Q: The target is methylglyoxal synthase from Rhizobium etli: MAGSKCLALIAHDQKKDDMAAFARANQELLSRWKIVATGTTGGRVLDAAPDLDVTRLKSGPLGGDQQIGALISTGEVDALIFFVDPLTPMPHDVDVKALMRLAIVYDIPMALNHATAIKLLPTLEA

The starting antibody Fv, numbered sequentially along each chain, is: VH: QITLKESGPTLVKPTQTLTLTCTFSGFSLADNPENFSWIRQPPGKALEWLALITFDDETYNNPSLKSRLTVTKDTSKNQVVLTMTNMDPVDTATYYCARITLDDSLDYWGQGTLVTVSS VL: DIQMTQSPSSLSTSVGDRVTITCRASQGIYSNLAWYQQKPGKAPKLLIYEASRLQSGVASRFSGSGSGTDFTFTISSLQPEDVATYFCQQHYEIVYTFGQGTKLEIK

A: All structures and binding effects here are computed, not measured, and may be mistaken.

Q: Trial 1 makes VL E93→D and I94→S in CDR-L3. The start has no reliable docked position, so their old contacts are unknown. Does affinity rise?

A: Yes, predicted affinity improves greatly, and this becomes the baseline. VL D93 grazes target P61, and VL S94 grazes target L62 and H92. Smaller side chains may let the loop settle, but such faint contacts hardly explain the gain.

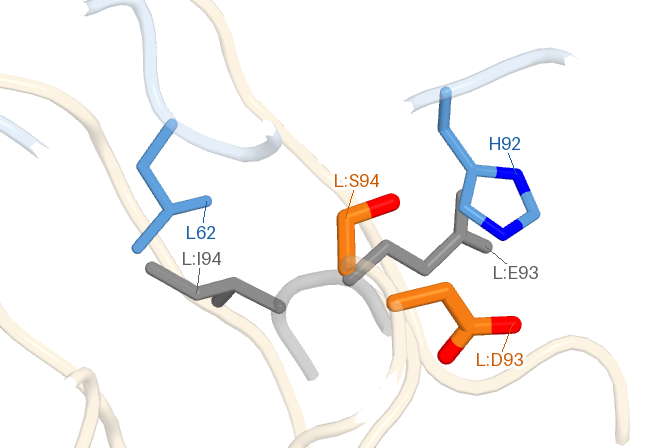
VL E93→D and I94→S near target L62 and H92, with old side chains gray, new ones orange and target residues blue. The close-ups each come from a single predicted structure, whose polar contacts are dashed; only those that persist from model to model count as bonds in the text.

Q: Trial 2 makes VH P33→Q in CDR-H1 and D56→L in CDR-H2. The proline's backbone hydrogen-bonds to target K58; the aspartate has no stable partner. What is the consequence?

A: Enhanced predicted binding, so both edits are kept. VH Q33 retains that bond and adds one to target Q67, while VH L56 rests against target Q66. VH N35 switches from packing against target L62 to hydrogen-bonding with its backbone. Either edit could be responsible.

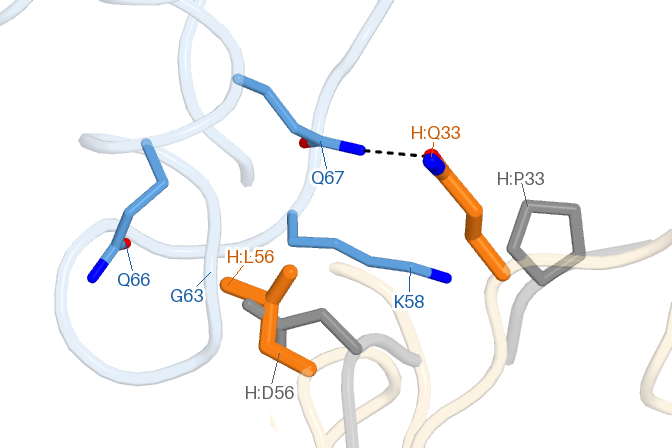
VH P33→Q and D56→L with target K58, G63, Q66 and Q67.

Q: Trial 3 makes VH L56→N and VL Y92→K. The leucine lies against target Q66, and the CDR-L3 tyrosine brushes target D13. Weaker or stronger?

A: Neither, as modelled; the baseline stays. VH N56 hydrogen-bonds to target Q66, perhaps compensating for the lost packing, and VL K92 finds no lasting partner.

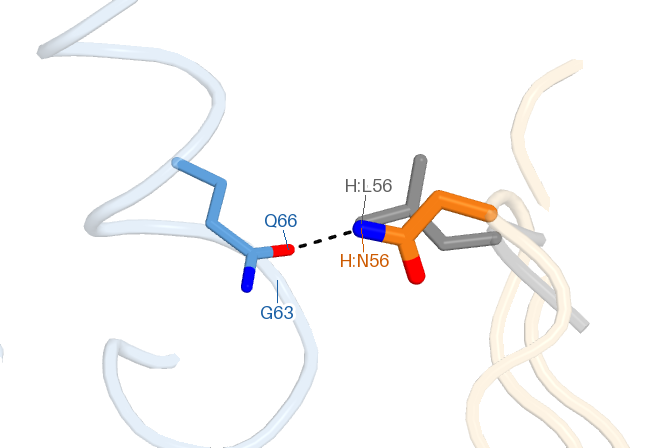
VH L56→N beside target G63 and Q66.

Q: Trial 4 reverts VH Q33→P and VL S94→I. The glutamine bonds to target K58 and Q67; the serine skims target P61 and L62. Does this compromise binding?

A: No, it is predicted to match the baseline, which stands. The bond to target Q67 goes, while VL I94 packs against target L62 and H92. These changes may cancel, or both may matter little.

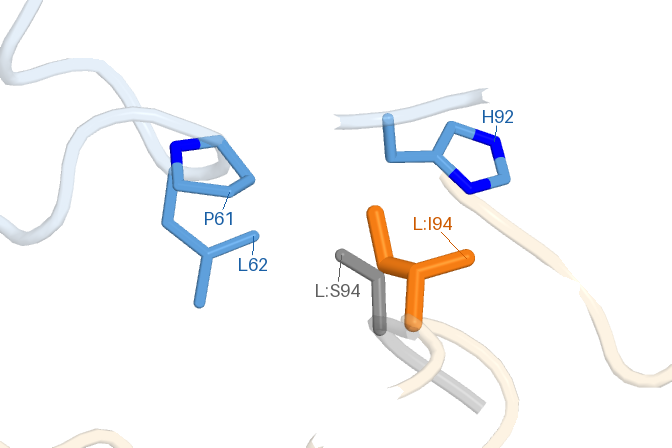
VL S94→I with target P61, L62 and H92.

Q: Trial 5 is VL S31→K, at a CDR-L1 position with no regular contact. Is it a gain-of-affinity edit?

A: No, computed affinity is essentially unchanged, and the edit is dropped. The lysine forms a salt bridge with target D17 but also lies against target R44, so repulsion may offset attraction.

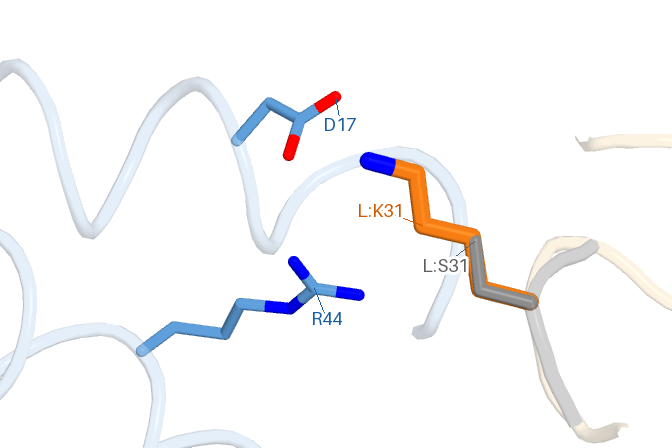
VL S31→K with target D17 and R44.

Q: Trial 6 makes VH E58→F in CDR-H2 and VL D93→S. The old residues lightly touch target Q66 and H92, respectively. How would you summarise the effect?

A: Unaltered predicted binding, so neither is kept. VH F58 only grazes target P61 and G63, VL S93 loses contact, and VL S94 gains a hydrogen bond to target H92. Both acids seem dispensable.

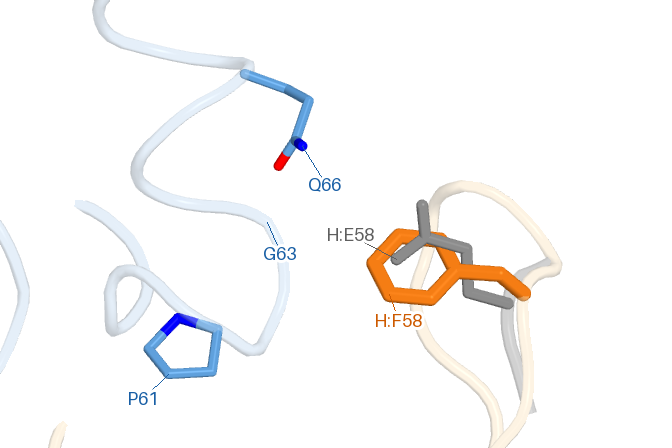
VH E58→F near target P61, G63 and Q66.

Q: Trial 7 makes VH T54→G and L56→N, where CDR-H2 packs against target L62 and Q66, respectively. Weaker or stronger?

A: Far weaker in the prediction, and both are discarded. VH N56 bonds to target Q66 again, but VH G54 loses target L62, and VH N35 trades its hydrogen bond there for packing. Since trial 3 tolerated VH N56, the likelier cause is glycine, which removes a side chain and may loosen the loop.

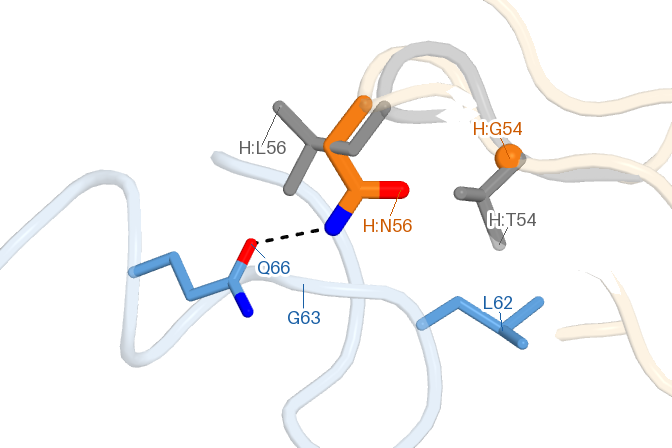
VH T54→G and L56→N with target L62, G63 and Q66.

Q: Trial 8 is VH Q33→I, replacing the residue bonded to target K58 and Q67. Does it compromise binding?

A: No, modelled binding matches the baseline, which stays. Isoleucine keeps the backbone bond to target K58 and packs against that lysine, possibly making up for the lost bond to target Q67.

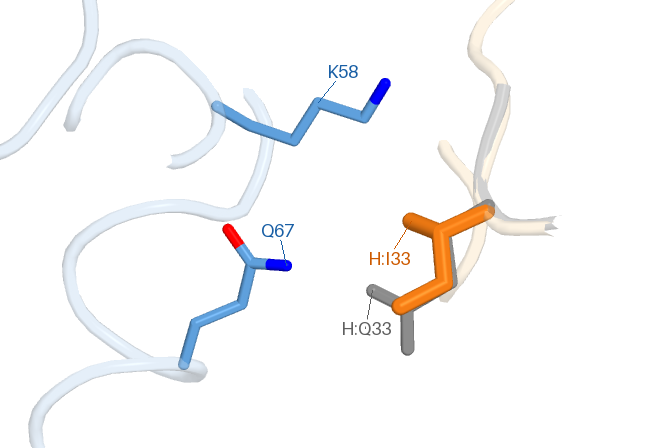
VH Q33→I beside target K58 and Q67.

Q: Trial 9 makes VL Y92→D and V95→S. The tyrosine grazes target D13, and the valine has no persistent contact. Does affinity improve?

A: No, expected affinity is about the same, and neither is adopted. VL D92 puts a like charge near target D13, while VL S95 stays unengaged. These positions may be too peripheral to matter much.

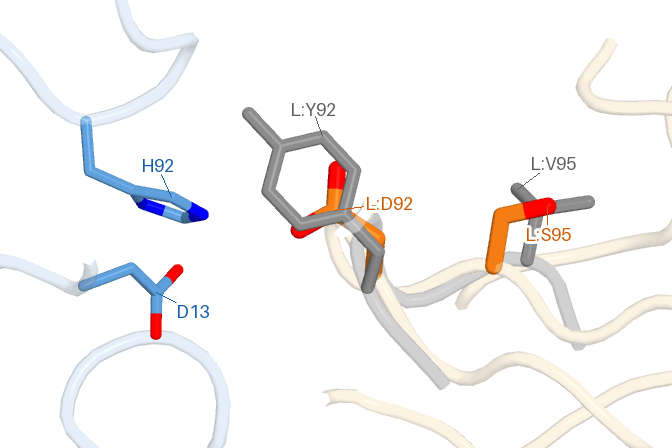
VL Y92→D and V95→S with target D13 and H92.

Q: Trial 10 makes VH N35→W and, in CDR-L1, VL N32→Y. The first asparagine bonds to the backbone of target L62; the second brushes target D13. What happens to binding?

A: It is predicted to fall sharply, so the baseline holds. No reliable docking remains to show contacts. Either large ring might crowd the interface.

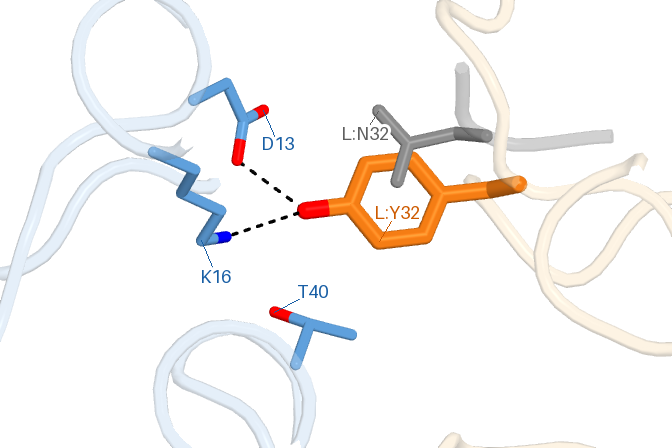
VL N32→Y with target D13, K16 and T40.

Q: Trial 11 makes VL Y92→N and Y96→V, whose rings just reach target D13 and L62, respectively. Weaker or stronger?

A: Neither, by prediction, and the baseline remains. VL N92 still grazes target D13, and VL V96 loses contact. Apparently neither ring contributes much.

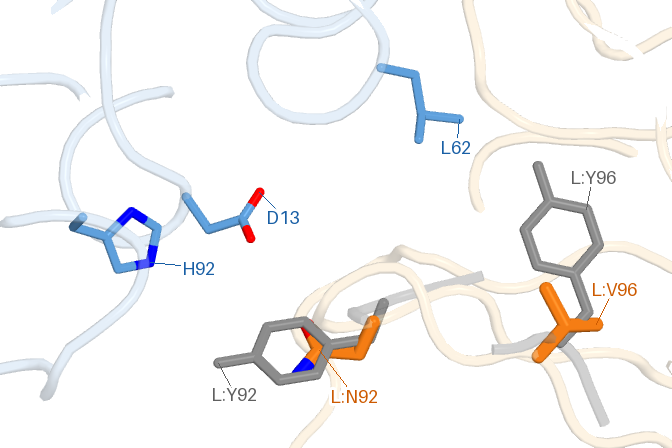
VL Y92→N and Y96→V near target D13, L62 and H92.

Q: Trial 12 makes VH Q33→L and L56→N. The glutamine bonds to target K58 and Q67, and the old leucine meets target Q66. Is binding compromised?

A: Yes, slightly, in the model, so neither is kept. VH L33 retains only the backbone bond to target K58, and VH N56 bonds to target Q66. VH E34 loses its salt bridge to target K58, and VH N35 its bond to target L62. Those losses may outweigh new VL hydrogen bonds to target Q14 and H92.

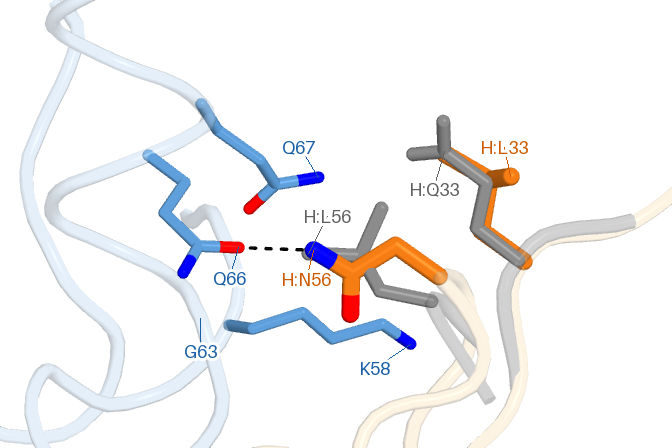
VH Q33→L and L56→N with target K58, G63, Q66 and Q67.

Q: Trial 13 makes VH D103→K in CDR-H3 and VL Y92→T. The aspartate touches target T40 and salt-bridges target R56; the tyrosine skims target D13. Is affinity gained?

A: No, predicted affinity drops steeply, with no dependable docking, and both are rejected. VL position 92 has tolerated several replacements, so the likelier cause is a positive charge facing target R56.

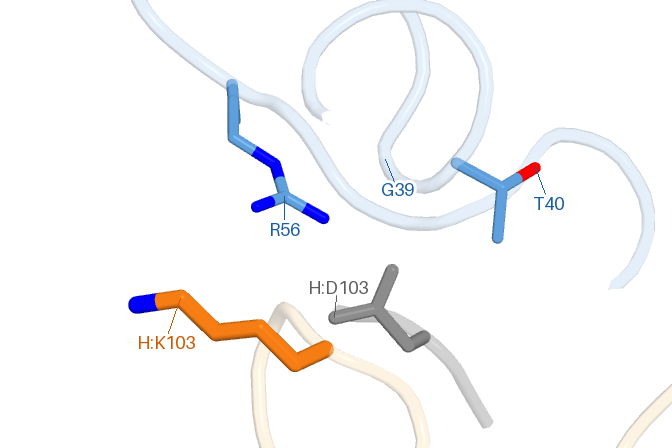
VH D103→K with target G39, T40 and R56.

Q: Trial 14 is VL Y92→N alone, at that light contact with target D13. What is the binding consequence?

A: Slightly enhanced predicted binding, making this the baseline. Asparagine grazes target D13 just as tyrosine did, so the contacts do not explain the gain.

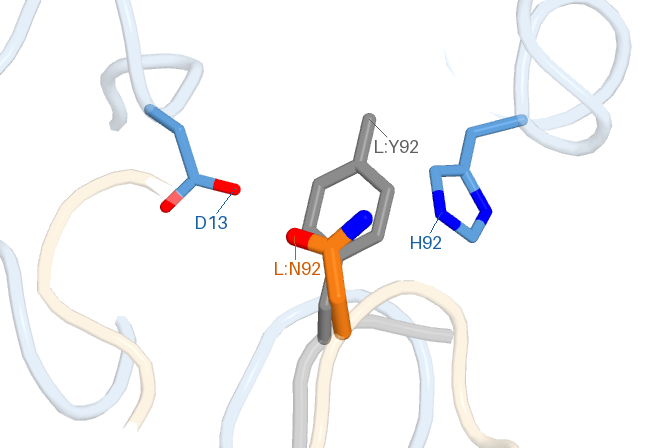
VL Y92→N near target D13 and H92.

Q: Trial 15 makes VH D104→I and VL R53→H. The CDR-H3 aspartate hydrogen-bonds to target S59 and lies against target L62; the CDR-L2 arginine salt-bridges target D47, close to target R44. Weaker or stronger?

A: Weaker, as computed, so the baseline stays. VH I104 touches both partners without the hydrogen bond, and VL H53 replaces the salt bridge with a hydrogen bond. VH Y60 loses target P61 and L62, and VL E50 loses its salt bridge to target R44. Lost polar pairings on either chain could be responsible.

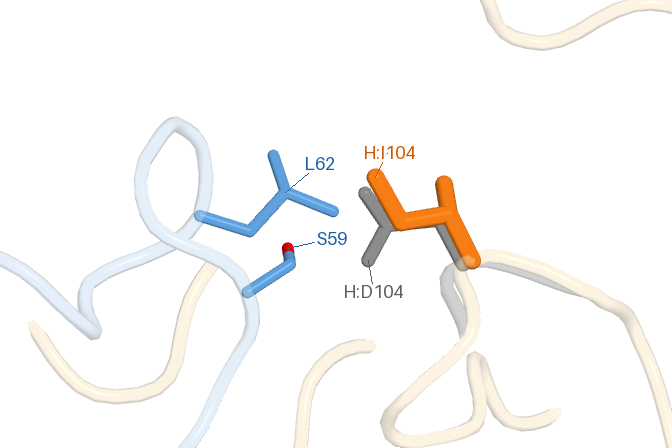
VH D104→I beside target S59 and L62.

Q: Trial 16 makes VH Q33→W and N35→Y, where CDR-H1 hydrogen-bonds to target K58, Q67 and L62. Does this compromise binding?

A: Yes, severely, according to the prediction, and both are dropped. No convincing docking survives. As in trial 10, a ring at VH position 35 may not fit, though neither trial isolates it.

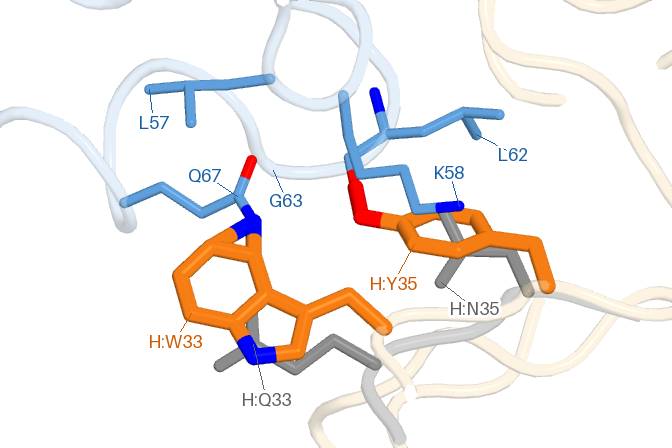
VH Q33→W and N35→Y with target L57, K58, L62, G63 and Q67.

Q: Trial 17 reverts VL D93→E, where the aspartate now rests against target P91. Is this a gain-of-affinity edit?

A: No, predicted affinity is about level, so aspartate stays. The longer glutamate reaches target M90 instead, and VL E50 loses its salt bridge to target R44. Alongside trial 4, this suggests neither edit from trial 1 is individually essential in these later designs.

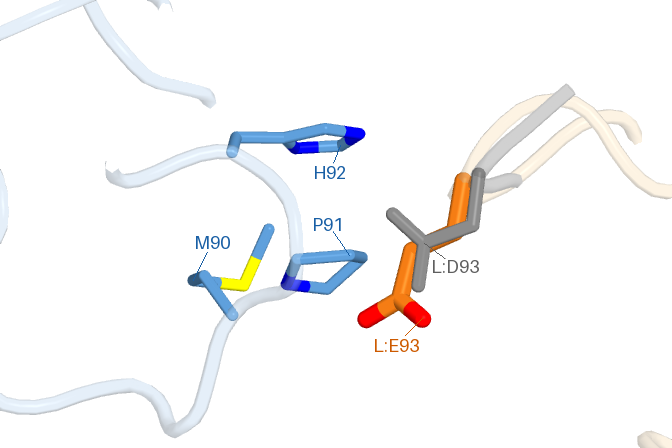
VL D93→E near target M90, P91 and H92.

Q: Trial 18 is VL H91→F, at a CDR-L3 position lacking stable contact. How would you summarise it?

A: Unaltered binding in the model, and the edit is not kept. Phenylalanine packs against target L62, but VH Y60 loses its hold on target P61 and L62, plausibly an even exchange.

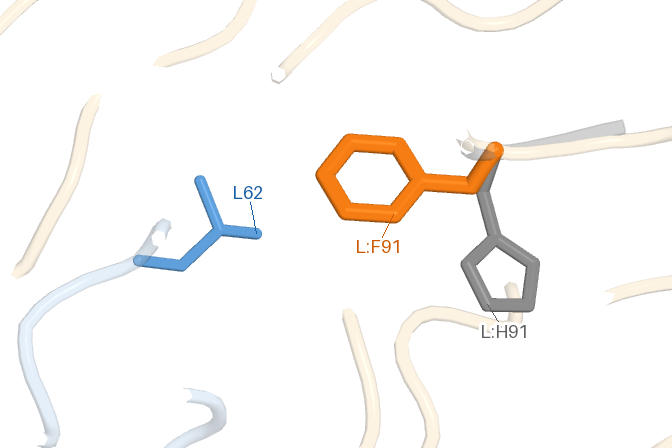
VL H91→F beside target L62.

Q: Which design ranks best overall?

A: The one from trial 14, predicted to bind far better than the start, with a confidently modelled interface. It carries VH P33→Q and D56→L, plus VL Y92→N, E93→D and I94→S.

Its sequence is: VH: QITLKESGPTLVKPTQTLTLTCTFSGFSLADNQENFSWIRQPPGKALEWLALITFLDETYNNPSLKSRLTVTKDTSKNQVVLTMTNMDPVDTATYYCARITLDDSLDYWGQGTLVTVSS VL: DIQMTQSPSSLSTSVGDRVTITCRASQGIYSNLAWYQQKPGKAPKLLIYEASRLQSGVASRFSGSGSGTDFTFTISSLQPEDVATYFCQQHNDSVYTFGQGTKLEIK

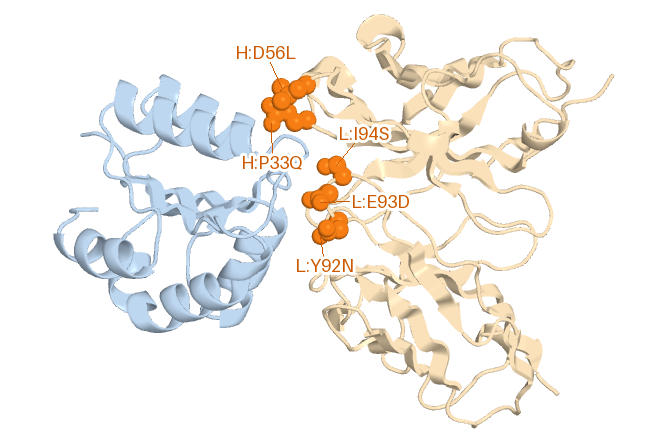
The final complex, with the target pale blue, the binder pale orange and side chains that differ from the start as orange spheres.

Q: What does this target want from a binder?

A: The predictions favor enclosing the hydrophobic target L62 with VH L52, T54, Y60 and I100. Compact polar residues supply hydrogen bonds alongside: VH N35 to that leucine's backbone, and VH D104 to target S59. Nearby, hydrophobic VH F55 and L56 cover target Q67 and Q66, while VH position 33 keeps its backbone bond to target K58 with several side chains.

They also favor complementary charges: VH E34 and D103 facing target K58 and R56, and VL R53 facing target D47. VL E50 pairs with target R44, though that bridge appears dispensable. CDR-L3 tolerates variety, with small polar residues at VL 92–94 in the best design.

The changes to avoid, inferred from paired edits, are large rings at VH 35, glycine at VH 54, positive charge at VH 103, and removing the charges at VH 104 and VL 53 together.